# Antibody variants against a Stenotrophomonas CopG-family protein

The target was a ribbon-helix-helix protein of the CopG family from Stenotrophomonas, possibly a single domain of it.

Target sequence: MTLTPKPPLTAVLPKVSLSSTLRQALAARARAAGVSESEAVRQWLTAYLARPQLLRSPVAGPRDDRLSPIQASRDLADRVRREAQRQHVSVAELIRRVVAFQVL

Starting antibody Fv: VH: QVQLQQSGAELVKPGASVKLSCTPSGFSIKSSAVQWVKQRPEQGLEWIGRIVPEFNVLKYDPKFQGKATITADTSSNTAYLQLSSLTSEDTAVYYCASYKLSPLPEKNKDYWGQGTTVTVSS VL: DIEMTQSPSSLGVSVGEKVTMSCKSSQNLQDLLLLLNDLAWYQQKPGQSPKLLIYWKSIRYSGVPDRFTGTGSGTDFTLTISSVKAEDLAVYYCQQPDFFSPTFGAGTKLELK

The site spanned helical stretches around A28, R29 and W44, the loop from R51 to G61, and the end of the chain, including F101 and L104. Heavy- and light-chain residues carry the prefixes H: and L:, and unprefixed residues belong to the target. Numbering is sequential along each chain.

All structures and outcomes here were computed, so effects on binding are plausible estimates rather than measurements. Each variant was compared with the template, the best design up to that point.

## 1. H:K109->G and L:F100->Y

H:K109 in CDR-H3 had no steady target contact, while L:F100 in CDR-L3 lay against Y48 and R51. The variant scored above the starting design and became the template.

L:Y100 kept that packing, reached Q53 and hydrogen-bonded to the R51 backbone, and L:D38 gained a hydrogen bond to Q102. Tyrosine's hydroxyl plausibly suited this polar spot, although H:G109, still without contact, may also have contributed.

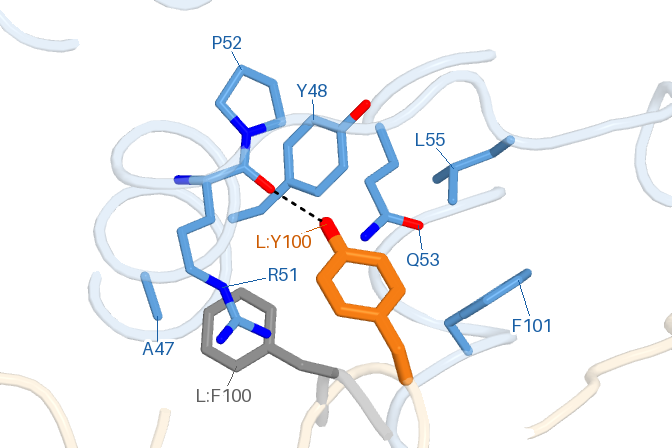
L:F100->Y is shown near Y48, R51 and Q53, with the old side chain gray, the new one orange and target residues blue. Dashes in these pictures mark polar contacts in a single prediction; the description keeps to bonds found in a majority of the models.

## 2. H:V52->I, H:F55->L and L:L34->V

In CDR-H2, H:V52 touched target L104, while H:F55 covered S19, T21, L22, G61 and L104 and shared a backbone hydrogen bond with A60. L:L34 in CDR-L1 rested on A40, Q43 and W44. Predicted affinity fell sharply.

The pose shifted. H:I52 still touched L104 and L:V34 lost A40, while H:L55 retained only L104 and the backbone bond. Hydrogen bonds from H:R50 and H:K59 also disappeared. Losing the broad aromatic ring was a likely cost, though it was not tested alone.

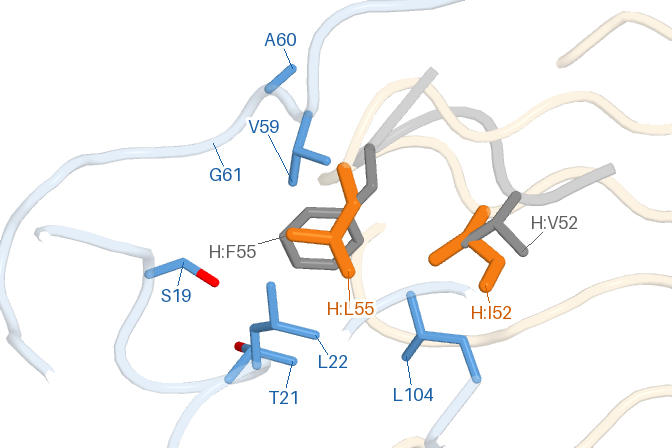
H:F55->L and H:V52->I are shown with target S19, T21, L22, A60 and L104.

## 3. L:N37->P

L:N37 in CDR-L1 sat against A33. Proline here was computed to be unfavorable.

L:P37 made no steady contact, L:L34 lost A40 and W44, and L:D38 lost its bond to Q102. Proline restricts the backbone and lacks an amide hydrogen, so it may have distorted the loop.

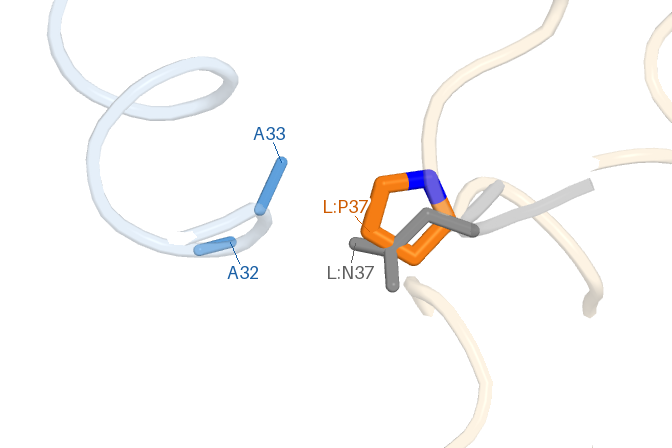
L:N37->P is shown beside A32 and A33.

## 4. H:R50->M, H:F55->I and L:L34->S

H:R50 in CDR-H2 hydrogen-bonded to the backbone of target L104, H:F55 covered the patch around L22, and L:L34 touched A40, Q43 and W44. This variant scored far below the template.

H:M50, unable to donate that bond, only grazed L104. H:I55 kept the backbone bond to A60 but none of the ring's packing, and L:S34 merely brushed Q43. The CDR-H2 losses offered a plausible explanation, but the three effects could not be separated.

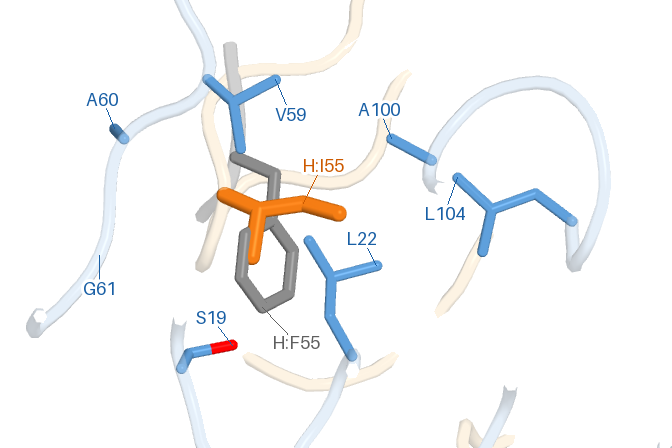
H:F55->I is shown with target S19, L22, A60 and L104.

## 5. H:P103->T

H:P103 in CDR-H3 leaned on Q24. The substitution was predicted to boost binding and was carried forward.

H:T103 had no steady contact, but H:P105 settled against A28 and R29, and H:F55 reached V59. Some light-chain contacts lapsed, including L:N37 with A33. Removing a proline perhaps let CDR-H3 seat more comfortably.

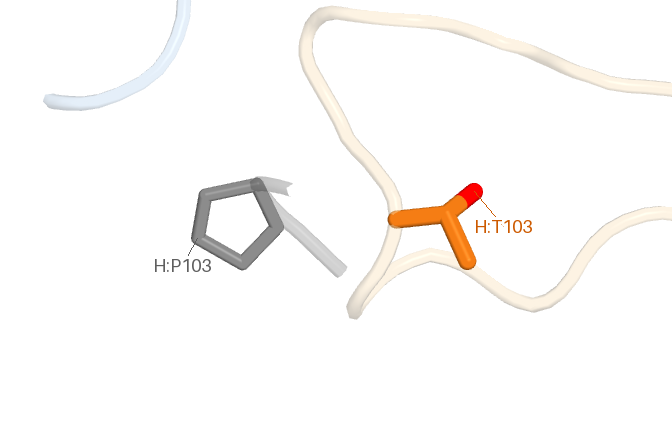
H:P103->T is shown with the old binder laid onto the new pose and no target residue close enough to draw.

## 6. H:L58->I and H:L104->S

H:L58 in CDR-H2 grazed L55 and F101, and H:L104 in CDR-H3 lightly touched T21, A25, V103 and target L104. The pair was greatly inferior by the score.

Neither new residue held a contact, and H:F55 lost V59 and G61. These modest changes did not fully explain the drop, although serine may have removed useful hydrophobic bulk.

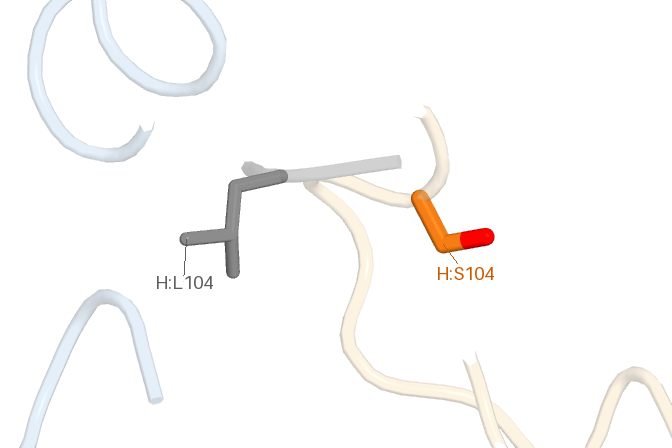
H:L104->S is shown with the old binder overlaid on the new pose and no target residue within drawing range.

## 7. L:L34->W

In this template, L:L34 nestled against A33, A40 and W44, and its backbone hydrogen-bonded to R29. Tryptophan was predicted to diminish binding greatly.

L:W34 touched W44 and A47 and made a backbone hydrogen bond to Q102 instead. The indole was probably too large for leucine's place and took up another position.

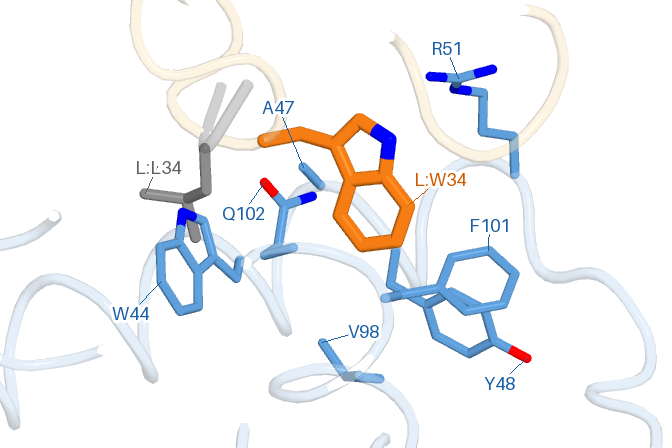
L:L34->W is shown near W44, A47 and Q102, with the old binder laid onto the new pose.

## 8. H:V52->T

H:V52 lay against target L104. With threonine there, predicted affinity was essentially unchanged, and the template stayed.

H:T52 made the same contact. Both side chains are small and beta-branched, so shape seemed to matter more than a fully nonpolar surface.

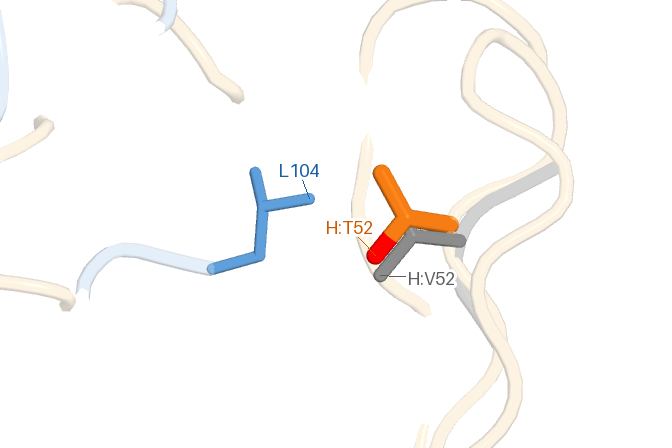
H:V52->T is shown beside target L104.

## 9. H:V52->T and L:L33->G

The same substitution beside target L104 was paired with one at L:L33, a CDR-L1 residue without steady contact. The variant scored about level with the template and was not adopted.

H:T52 again touched L104, and L:G33 brushed Q43 and W44. H:V57 gained contact with F101 as L:Y100 lost it. The L:L33 side chain apparently contributed little in this template.

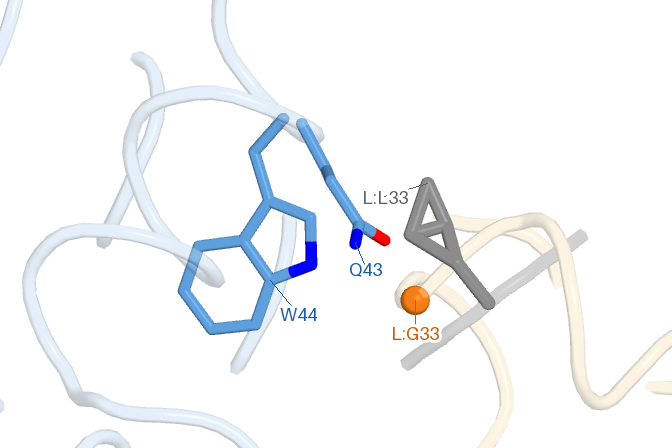
L:L33->G is shown near Q43 and W44.

## 10. H:V57->S, H:K107->I and L:L34->I

H:V57 in CDR-H2 and H:K107 in CDR-H3 both pressed on target L104. The lysine also hydrogen-bonded to its backbone, despite lying near the like-charged R29. L:L34 touched A33, A40 and W44 and bonded to R29. The combination was computed to be strongly unfavorable.

H:S57 made only glancing contacts and H:I107 no steady ones, while L:I34 kept A40 and W44 and moved its backbone bond to Q43. A looser hold on L104 may have outweighed any relief of charge repulsion.

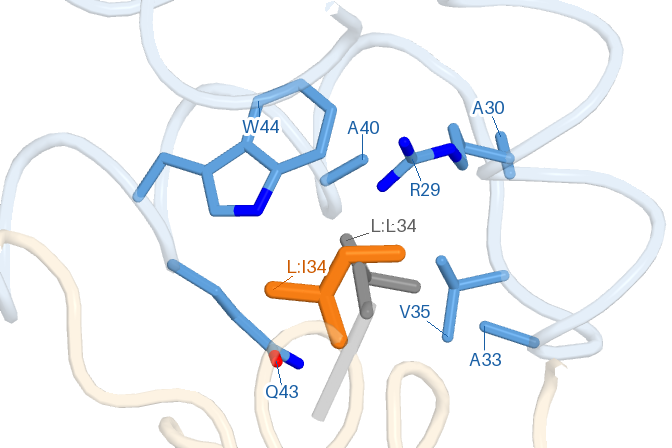
L:L34->I is shown with R29, A40, Q43 and W44.

## 11. H:K107->D, L:F99->Q and L:Y100->S

H:K107 held target L104. In CDR-L3, L:F99 touched Y48, F101 and Q102, while L:Y100 touched R51, Q53 and F101 and bonded to the R51 backbone. Predicted affinity fell steeply.

The pose moved, and H:F55 lost its bond to A60. L:Q99 touched Q102 and bonded to its backbone, but H:D107 and L:S100 had no steady contacts. Aspartate formed no salt bridge with R29, and removing both aromatic rings probably added to the cost.

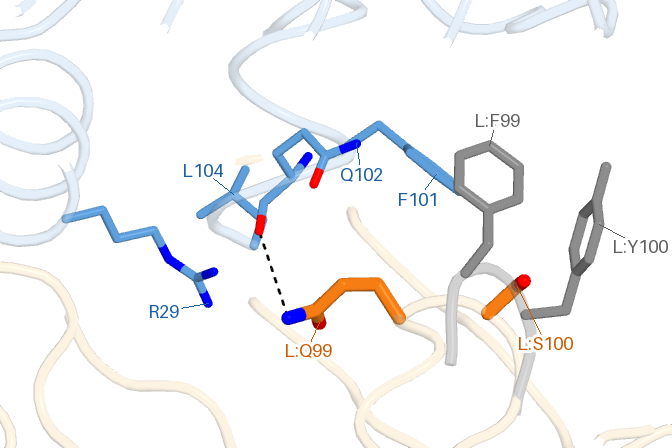
L:F99->Q and L:Y100->S are shown with F101, Q102 and target L104, the old binder overlaid on the new pose.

## 12. L:L34->S, L:I59->N and L:P97->D

L:L34 touched A33, A40 and W44 and bonded to R29, whereas L:I59 in CDR-L2 and L:P97 in CDR-L3 had no steady contact. The variant was superior by the score and became the template.

None of the new residues held a contact. H:V57 gained F101, L:L33 now lay on Q43 and W44, and L:Y100 lost Q53 and F101. The contacts did not explain the gain, and no single substitution could be credited. Since L:L34->S also appeared in variant 4, its effect had to be read alongside its partners.

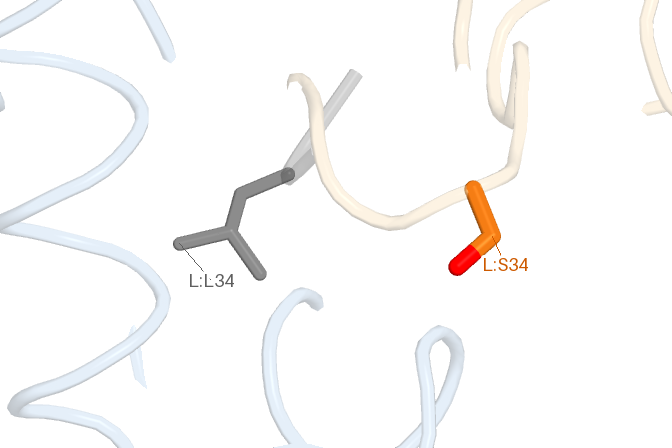
L:L34->S is shown with the old binder laid onto the new pose and no target residue near enough to draw.

## 13. H:P105->Q and L:D31->S

H:P105 in CDR-H3 rested on A28, and L:D31 in CDR-L1 grazed Q43. Together the substitutions scored below the template.

H:Q105 kept A28 and added packing and a hydrogen bond with Q24, while L:S31 had no steady contact. H:K107, however, let go of target L104. Proline may have helped position that lysine.

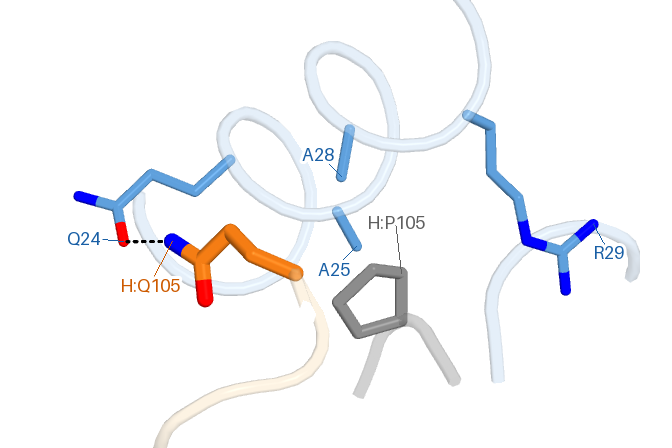
H:P105->Q is shown with Q24, A25, A28 and R29.

## 14. H:L104->N

H:L104 now packed directly against target L104. Asparagine was predicted to diminish binding severely.

H:N104 made no steady contact, and H:K107 lost both its packing and its hydrogen bond with target L104. This lone substitution suggested that the position needed hydrophobic bulk, consistent with the serine in variant 6.

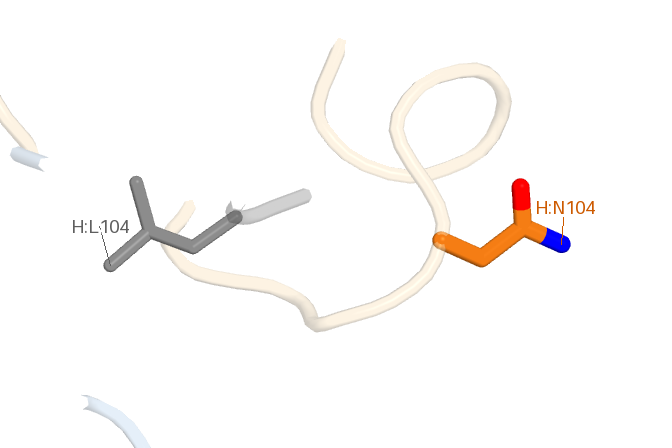
H:L104->N is shown with the old binder overlaid on the new pose and no target residue close enough to draw.

## 15. H:Y99->M and L:D31->T

H:Y99 in CDR-H3 brushed target L104, and L:D31 brushed Q43. The variant was far inferior by the score.

H:M99 had no steady contact and L:T31 only grazed A47. H:K107 again lost its bond to L104, although L:Y100 regained its bond to R51. The tyrosine at H:99 may have supported CDR-H3, but L:D31->T could also have been responsible.

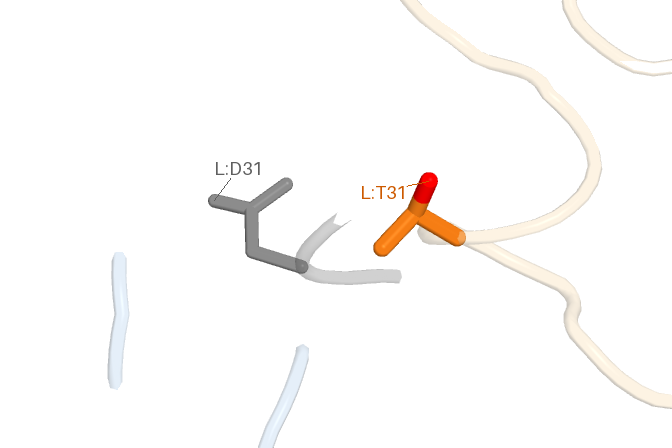
L:D31->T is shown with the old binder laid onto the new pose and no target residue within drawing range.

## The resulting design

Variant 12 was the best overall, scoring far above the start with a confidently predicted interface. It carried H:P103->T, H:K109->G, L:L34->S, L:I59->N, L:P97->D and L:F100->Y.

Final sequence: VH: QVQLQQSGAELVKPGASVKLSCTPSGFSIKSSAVQWVKQRPEQGLEWIGRIVPEFNVLKYDPKFQGKATITADTSSNTAYLQLSSLTSEDTAVYYCASYKLSTLPEKNGDYWGQGTTVTVSS VL: DIEMTQSPSSLGVSVGEKVTMSCKSSQNLQDLLSLLNDLAWYQQKPGQSPKLLIYWKSNRYSGVPDRFTGTGSGTDFTLTISSVKAEDLAVYYCQQDDFYSPTFGAGTKLELK

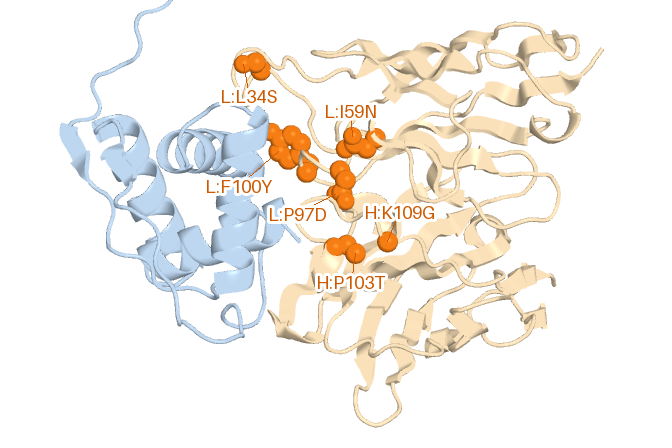
The final complex is shown with the target pale blue, the binder pale orange and the side chains that differ from the start as orange spheres.

## What the target wanted from a binder

The predictions favored enclosing target L104 with hydrophobic side chains at H:L104 and H:V57 and a small branched one, valine or threonine, at H:52. H:R50 and H:K107 supplied hydrogen bonds to its backbone, and the aromatic H:F55 covered the neighboring patch around L22 and V59. Apart from H:52 and H:104, these preferences rested on combined substitutions.

Elsewhere, the favored design placed H:V57 and H:K59 on F101, H:P105 on A28, L:W56 on A32, L:L33 on Q43 and W44, and the aromatic L:Y100 on R51. The acidic L:D38 formed a salt bridge with R29. Threonine was preferred to proline at H:103, despite making no steady contact.

The predictions argued against small polar residues at H:104, tryptophan at L:34 and proline at L:37, and less directly against stripping aromatic rings from H:55 or CDR-L3. New hydrogen bonds elsewhere did not rescue variants that loosened the modelled hold on target L104.